# Nanobody mutations against an HMA domain-containing protein

The starting design is a nanobody modelled against a helix and adjoining loop of its target, an HMA domain-containing protein. All structures and outcomes here are computed, with no binding measured.

Target: MSLLSDNIIPGEHGKVFGTNADHETELKQIKNALLKLDGVTEVQINNTIFPKEFTVFTNKMISVEDIETTVIATGFHAIPKALI

Starting nanobody: DVQLVESGGGLVQPGGSLRLSCAASGFTSSIKWMSWFRQAPGKEREFIGAIRWSSGRTYYAVSEKGRFTISRDNSKNTLYLQMNSLRPEDTAVYYCAAIVYTEVGSFFRSNSYWGQGTLVTVSS

Folding the sequences together gives this model.
Amino acid sequence: MSLLSDNIIPGEHGKVFGTNADHETELKQIKNALLKLDGVTEVQINNTIFPKEFTVFTNKMISVEDIETTVIATGFHAIPKALI
Amino acid sequence: DVQLVESGGGLVQPGGSLRLSCAASGFTSSIKWMSWFRQAPGKEREFIGAIRWSSGRTYYAVSEKGRFTISRDNSKNTLYLQMNSLRPEDTAVYYCAAIVYTEVGSFFRSNSYWGQGTLVTVSS
């Protein structure tokens, strides 16, 4: 199990996810749900591309699966992008 | 091109139990998550829980408080929801969903697939 592929490491770069959410309201629901997670400090939406993306920043290590399940609960999904 | 069919719904008395099934067919090898939702008449859809298909690890909404159990049978591509101690407020249409995604180079493609639902009625 890879630390970097399975977790979001605190830092300046954040972790990018793609989503099937399309409308501003749907993306805001995802952002609001993620901001409720302990340790999530910022969620930046990229609404200029298709599929839409968001980047999660944290102040502690948080598992990618916790992000995925939080988004699933809103009725949408998050896809962790491959490492770069 | 994943099809989901829920079954096992019906009429049950308060305190009873039901097991719901969701059979997946089609391109099932790409399923990453499966999940259960429900929707009572006049209410918003409510998340029940999800299972990571590869590991079998489960996640539940806090509101379910241990009455519901999600499991799967990989050999049958079937998701289950065991519901115990049922109450009238559990009356709803229960839906399963599957999340499928594929990587092609740096490109990600994802889809959610939904079943048609199965009705659970909890009434004396």

Numbering is sequential along each chain. Binder W33, F47 and Y59 cover the target helix from E65 to A73, and binder Y101 hydrogen-bonds to its E68. Binder F37 and the CDR3 loop meet the target loop at G75, H77 and I79. Each candidate is made from the template, the best design so far, and compared with it.

## R to K at position 52

Binder R52 only grazes target E65 and E68. What does lysine do?

Result: The mutation is predicted to be harmless, and the template stays. K52 forms a salt bridge with target E65, to no evident advantage.

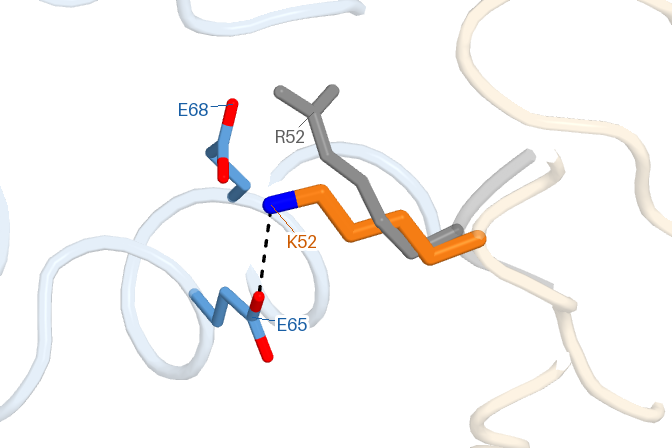
R (gray) to K (orange) at position 52, with target E65 and E68 (blue). Here and below, any dashes link polar atoms that lie close in one sampled model; only those that persist from model to model count as bonds in the text.

## S to A at position 35

Binder S35, in CDR1, brushes target I72. Does removing its hydroxyl matter?

Result: A large predicted gain makes this the template. A35 still only brushes target I72, but binder F37 now packs there, and binder R52 pairs with target E68. Losing a polar group may favor this hydrophobic patch.

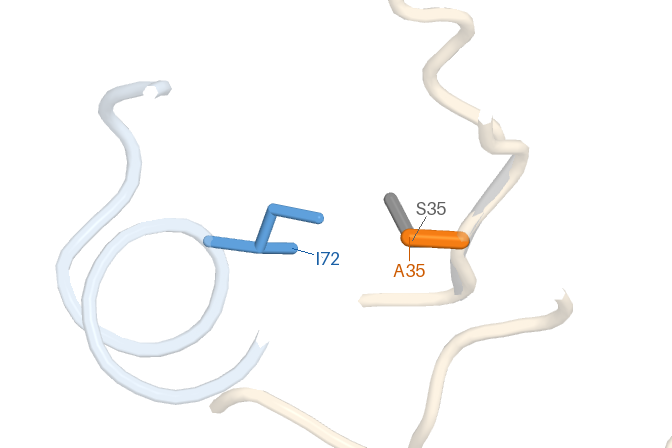
S to A at position 35, with target I72.

## K to Y at position 32, W to F at 33, Y to I at 101

Binder K32 has no stable contact, W33 spans target E65, E68, T69 and I72, and binder Y101 rests on target I79. How do the replacements fare?

Result: Together they are predicted to be harmful and are dropped. Y32 hydrogen-bonds to target E68, but F33 loses its own bond there and I101 hardly reaches target I79, losses that may outweigh the addition.

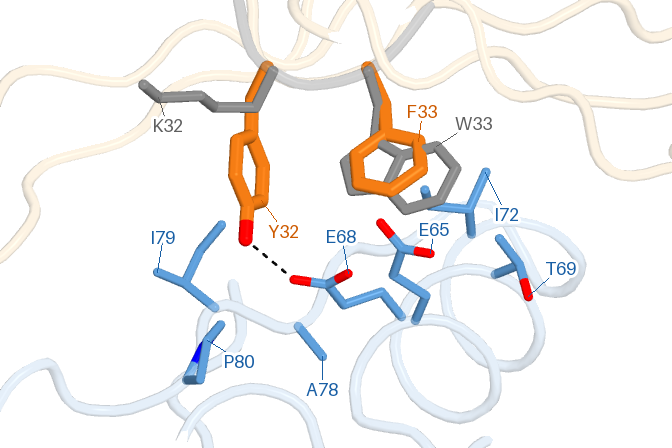
K to Y at position 32 and W to F at 33, with target E65, E68, I72 and I79.

## S to T at position 112

Binder S112, in CDR3, hydrogen-bonds to target H77. What does an extra methyl group do?

Result: The predicted loss is large, so serine stays. T112 only skims target N20 and G75, and the missing bond is the likely cost.

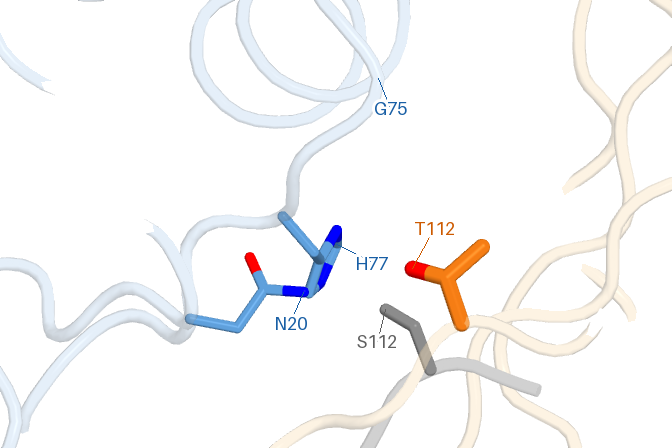
S to T at position 112, with target N20, G75 and H77.

## S to V at position 110

Binder S110 hydrogen-bonds to target H77 and lies against it and I79. How does valine compare?

Result: It is predicted to be very harmful and is discarded. No reliable pose emerges, perhaps because valine's side chain cannot hydrogen-bond.

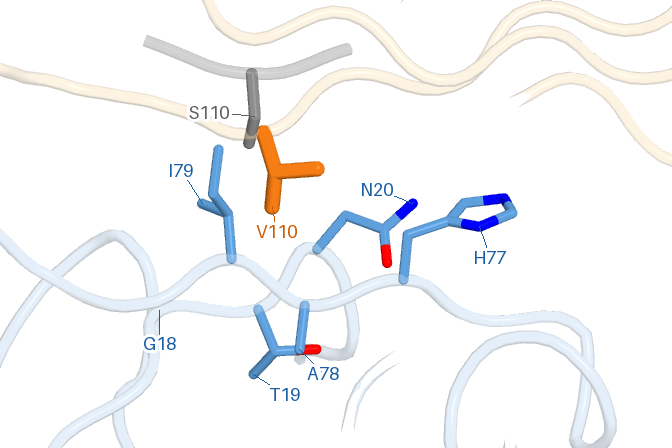
S to V at position 110, with target H77 and I79.

## S to L at position 112

What if leucine replaces binder S112, a hydrogen-bond partner of target H77?

Result: A predicted loss leaves the template unchanged. L112 makes glancing contacts with target N20, G75, F76 and H77, which apparently cannot replace the bond.

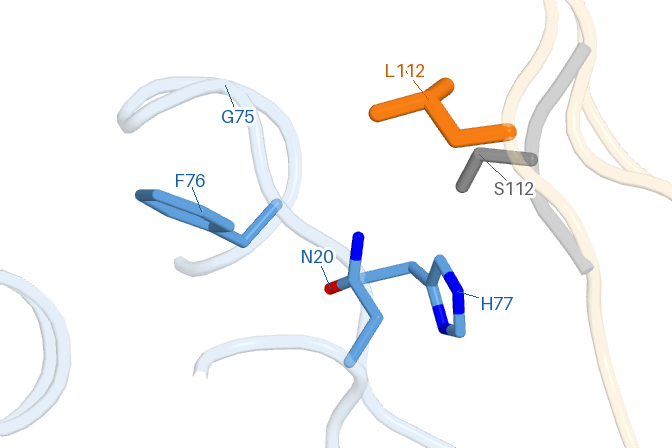
S to L at position 112, with target N20, G75, F76 and H77.

## K to Y at position 32

Binder K32, in CDR1, has no lasting target partner. What does tyrosine do alone?

Result: It is predicted to be helpful and joins the template. Y32 packs against target E68 and I79 and hydrogen-bonds to E68, plausibly tying helix and loop to the binder. Binder R52 loses its salt bridges, while binder R57 gains one with target E65, and binder F107 and F108 reach target K81.

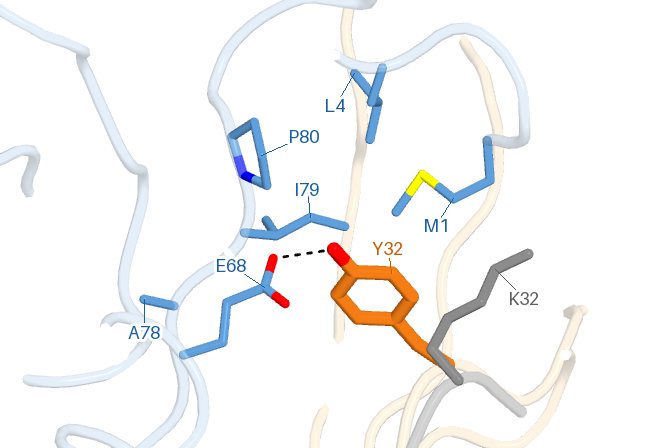
K to Y at position 32, with target E68 and I79.

## Y to L at position 101, S to H at 110, S to T at 112

Binder Y101 and S110 touch target I79, and both serines hydrogen-bond to target H77. What happens when all three change?

Result: The predicted gain is large, and all three enter the template. L101 keeps target I79, while H110 and T112 both bond to target H77. H110 also packs against target G18, T19, P51, I79 and I84. Binder F108 shifts to target I84, binder Y32 adds target L83, and the target K81 contacts go. Histidine's reach may explain the gain, though no candidate isolates it. Threonine, harmful alone, evidently depends on its surroundings.

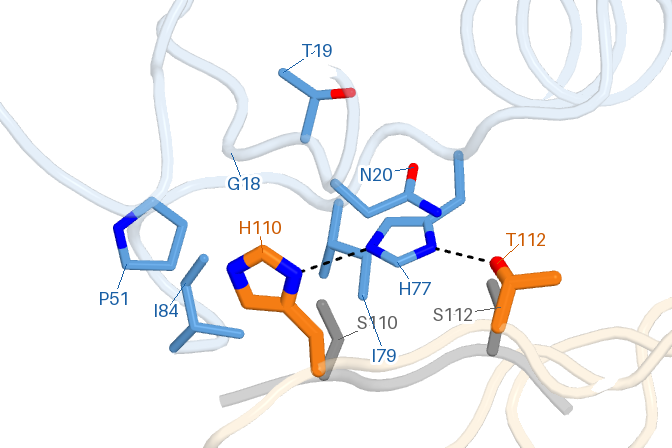
S to H at position 110 and S to T at 112, with target G18, T19, P51, H77, I79 and I84.

## R to S at position 57

Binder R57, in CDR2, forms a salt bridge with target E65. What does serine change?

Result: The swap is predicted to be harmless, and the template keeps arginine. S57 makes no consistent contact, suggesting the bridge is dispensable.

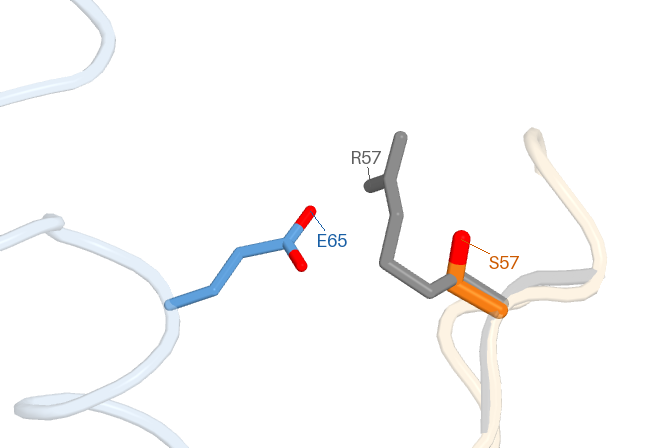
R to S at position 57, with target E65.

## W to F at position 33, H to S at 110, N to S at 111

Binder W33 covers the target helix, while binder H110 bonds to target H77 and binder N111 grazes it. How do smaller residues fare?

Result: They bring a large predicted loss and are dropped. Without a dependable pose, contacts cannot explain it.

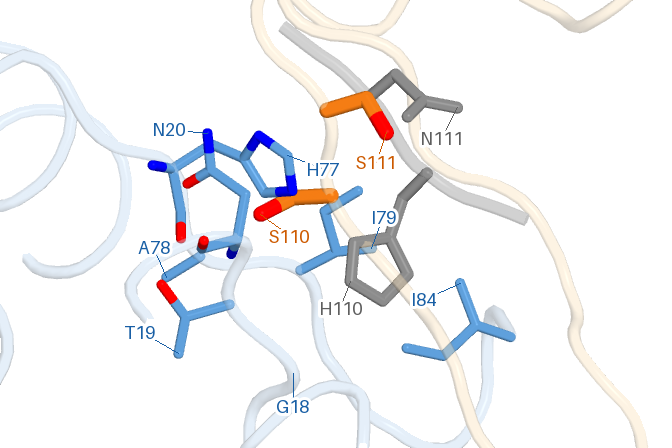
H to S at position 110 and N to S at 111, overlaid on the template's pose, with target H77, I79 and I84.

## W to Y at position 33, H to S at 110, N to K at 111

Binder W33 and H110 bond to target E68 and H77 respectively, and binder N111 brushes the latter. What does this combination do?

Result: It is predicted to be very harmful, so the template stands. Both bonds survive, but Y33 misses target E65, and S110 touches only target H77 and I79. Framework contacts with target G75 also vanish. Reduced packing is the likely cause.

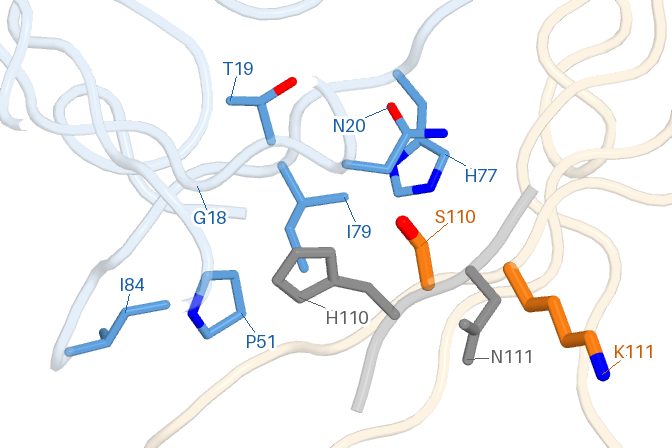
H to S at position 110 and N to K at 111, with target G18, T19, P51, H77 and I84.

## W to F at position 33, L to I at 101, N to K at 111

Binder W33 lies on the target helix, binder L101 meets target I79, and binder N111 skims target H77. What follows from changing them together?

Result: A large predicted loss rules the set out. Its pose is uncertain, and no single mutation can be blamed.

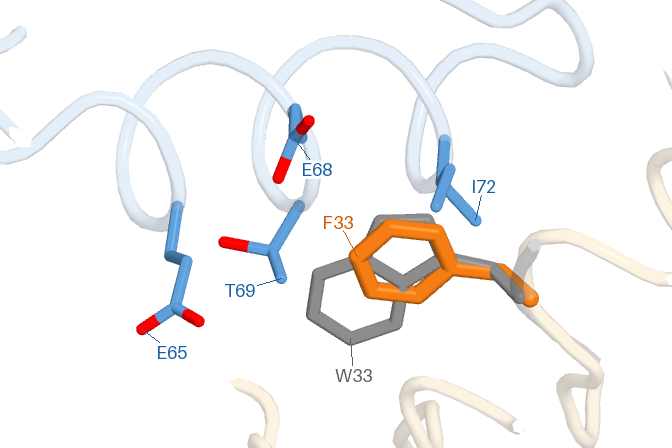
W to F at position 33, with target E65, E68, T69 and I72.

## Y to F at position 32

Binder Y32 bonds to target E68 and packs against it, I79 and L83. Does its hydroxyl matter?

Result: Removing it is predicted to be very harmful, so tyrosine stays. F32 retains only target I79, and contacts elsewhere with target G18, G75 and I84 thin out. The bond probably helps seat the binder.

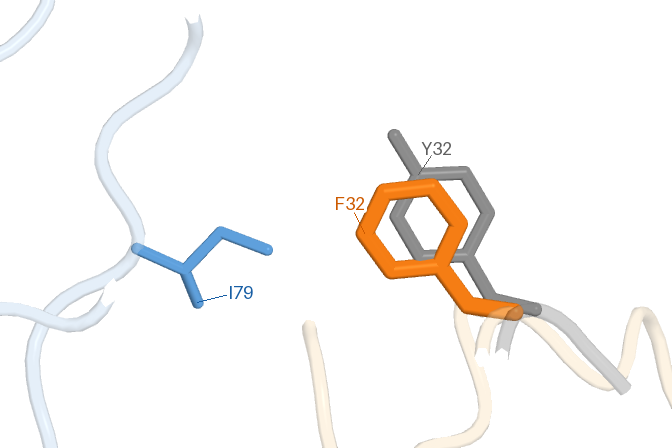
Y to F at position 32, with the template overlaid on the new pose beside target I79.

## W to V at position 33, F to Y at 107, T to N at 112

Binder W33 spans the target helix, binder F107 grazes target I84, and binder T112 bonds to target H77. How does this trio of mutations compare?

Result: The predicted loss is large, and none is kept. No trustworthy pose is available to explain it.

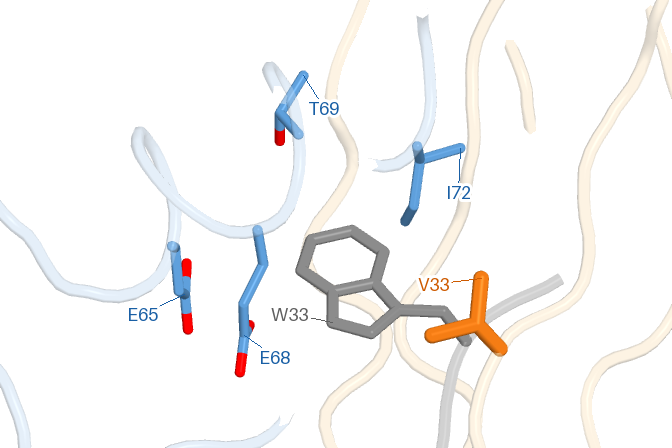
W to V at position 33, with target E65, E68, T69 and I72.

## Y to I at position 32

What if isoleucine replaces binder Y32 against target E68, I79 and L83?

Result: The template stays, given a large predicted loss. The pose is unsettled, but isoleucine, like phenylalanine, lacks the hydroxyl that seems important here.

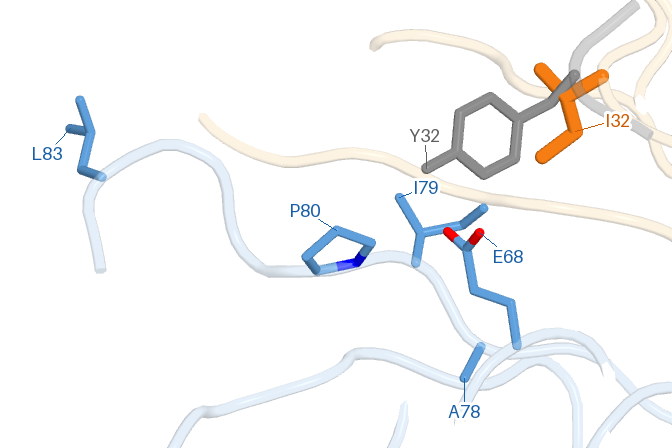
Y to I at position 32, with target E68, I79 and L83.

## A to L at position 50

Binder A50, in CDR2, sits against target I72. What does a longer side chain do?

Result: Leucine is predicted to be very harmful and is set aside. The binder cannot be placed reliably, possibly because space here is tight.

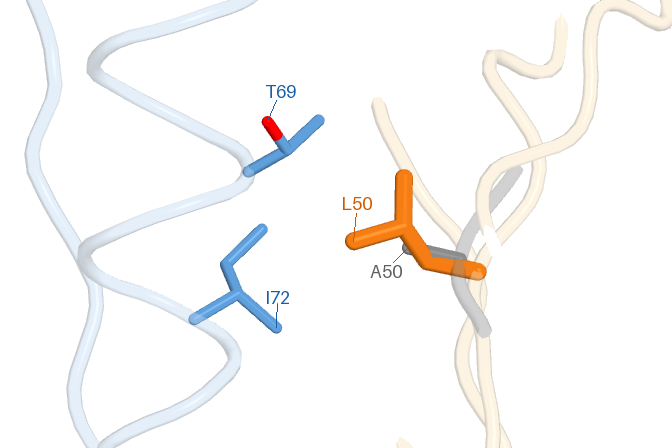
A to L at position 50, with target T69 and I72.

## A to W at position 50

How does tryptophan fare where binder A50 meets target I72?

Result: It gives a large predicted loss, and alanine stays. W50 packs against target E68, T69 and I72 and bonds to T69, but binder W33 loses target E65 and E68. Bulk here seems to crowd that neighbor.

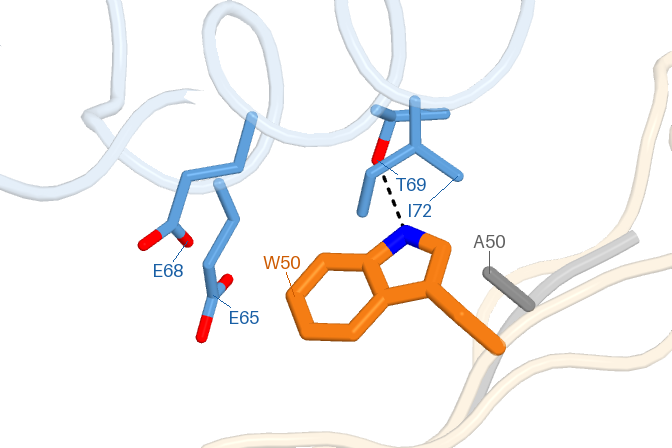
A to W at position 50, with target E65, E68, T69 and I72.

## What does this target want?

The best design, a large predicted gain over the start, carries the new residues Y32, A35, L101, H110 and T112.

Final nanobody: DVQLVESGGGLVQPGGSLRLSCAASGFTSSIYWMAWFRQAPGKEREFIGAIRWSSGRTYYAVSEKGRFTISRDNSKNTLYLQMNSLRPEDTAVYYCAAIVLTEVGSFFRHNTYWGQGTLVTVSS

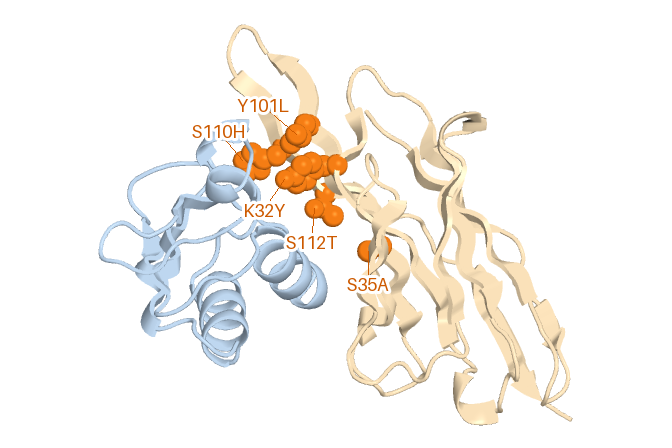
The final complex, with the target pale blue, the binder pale orange and mutated side chains as orange spheres.

Along the target helix, the predictions favor aromatic residues that hydrogen-bond to E68: tyrosine at binder position 32 and tryptophan at 33, though the latter is never mutated alone. Around target I72, they favor small binder alanines at 35 and 50 amid hydrophobic F37, F47 and I99.

At the target loop, they favor binder L101, H110 and T112 together, supplying broad packing and hydrogen bonds to target H77. They disfavor bulk at binder position 50, losing the hydroxyl at 32, and nonpolar side chains at 110 or 112. Salt bridges to target E65 make little predicted difference.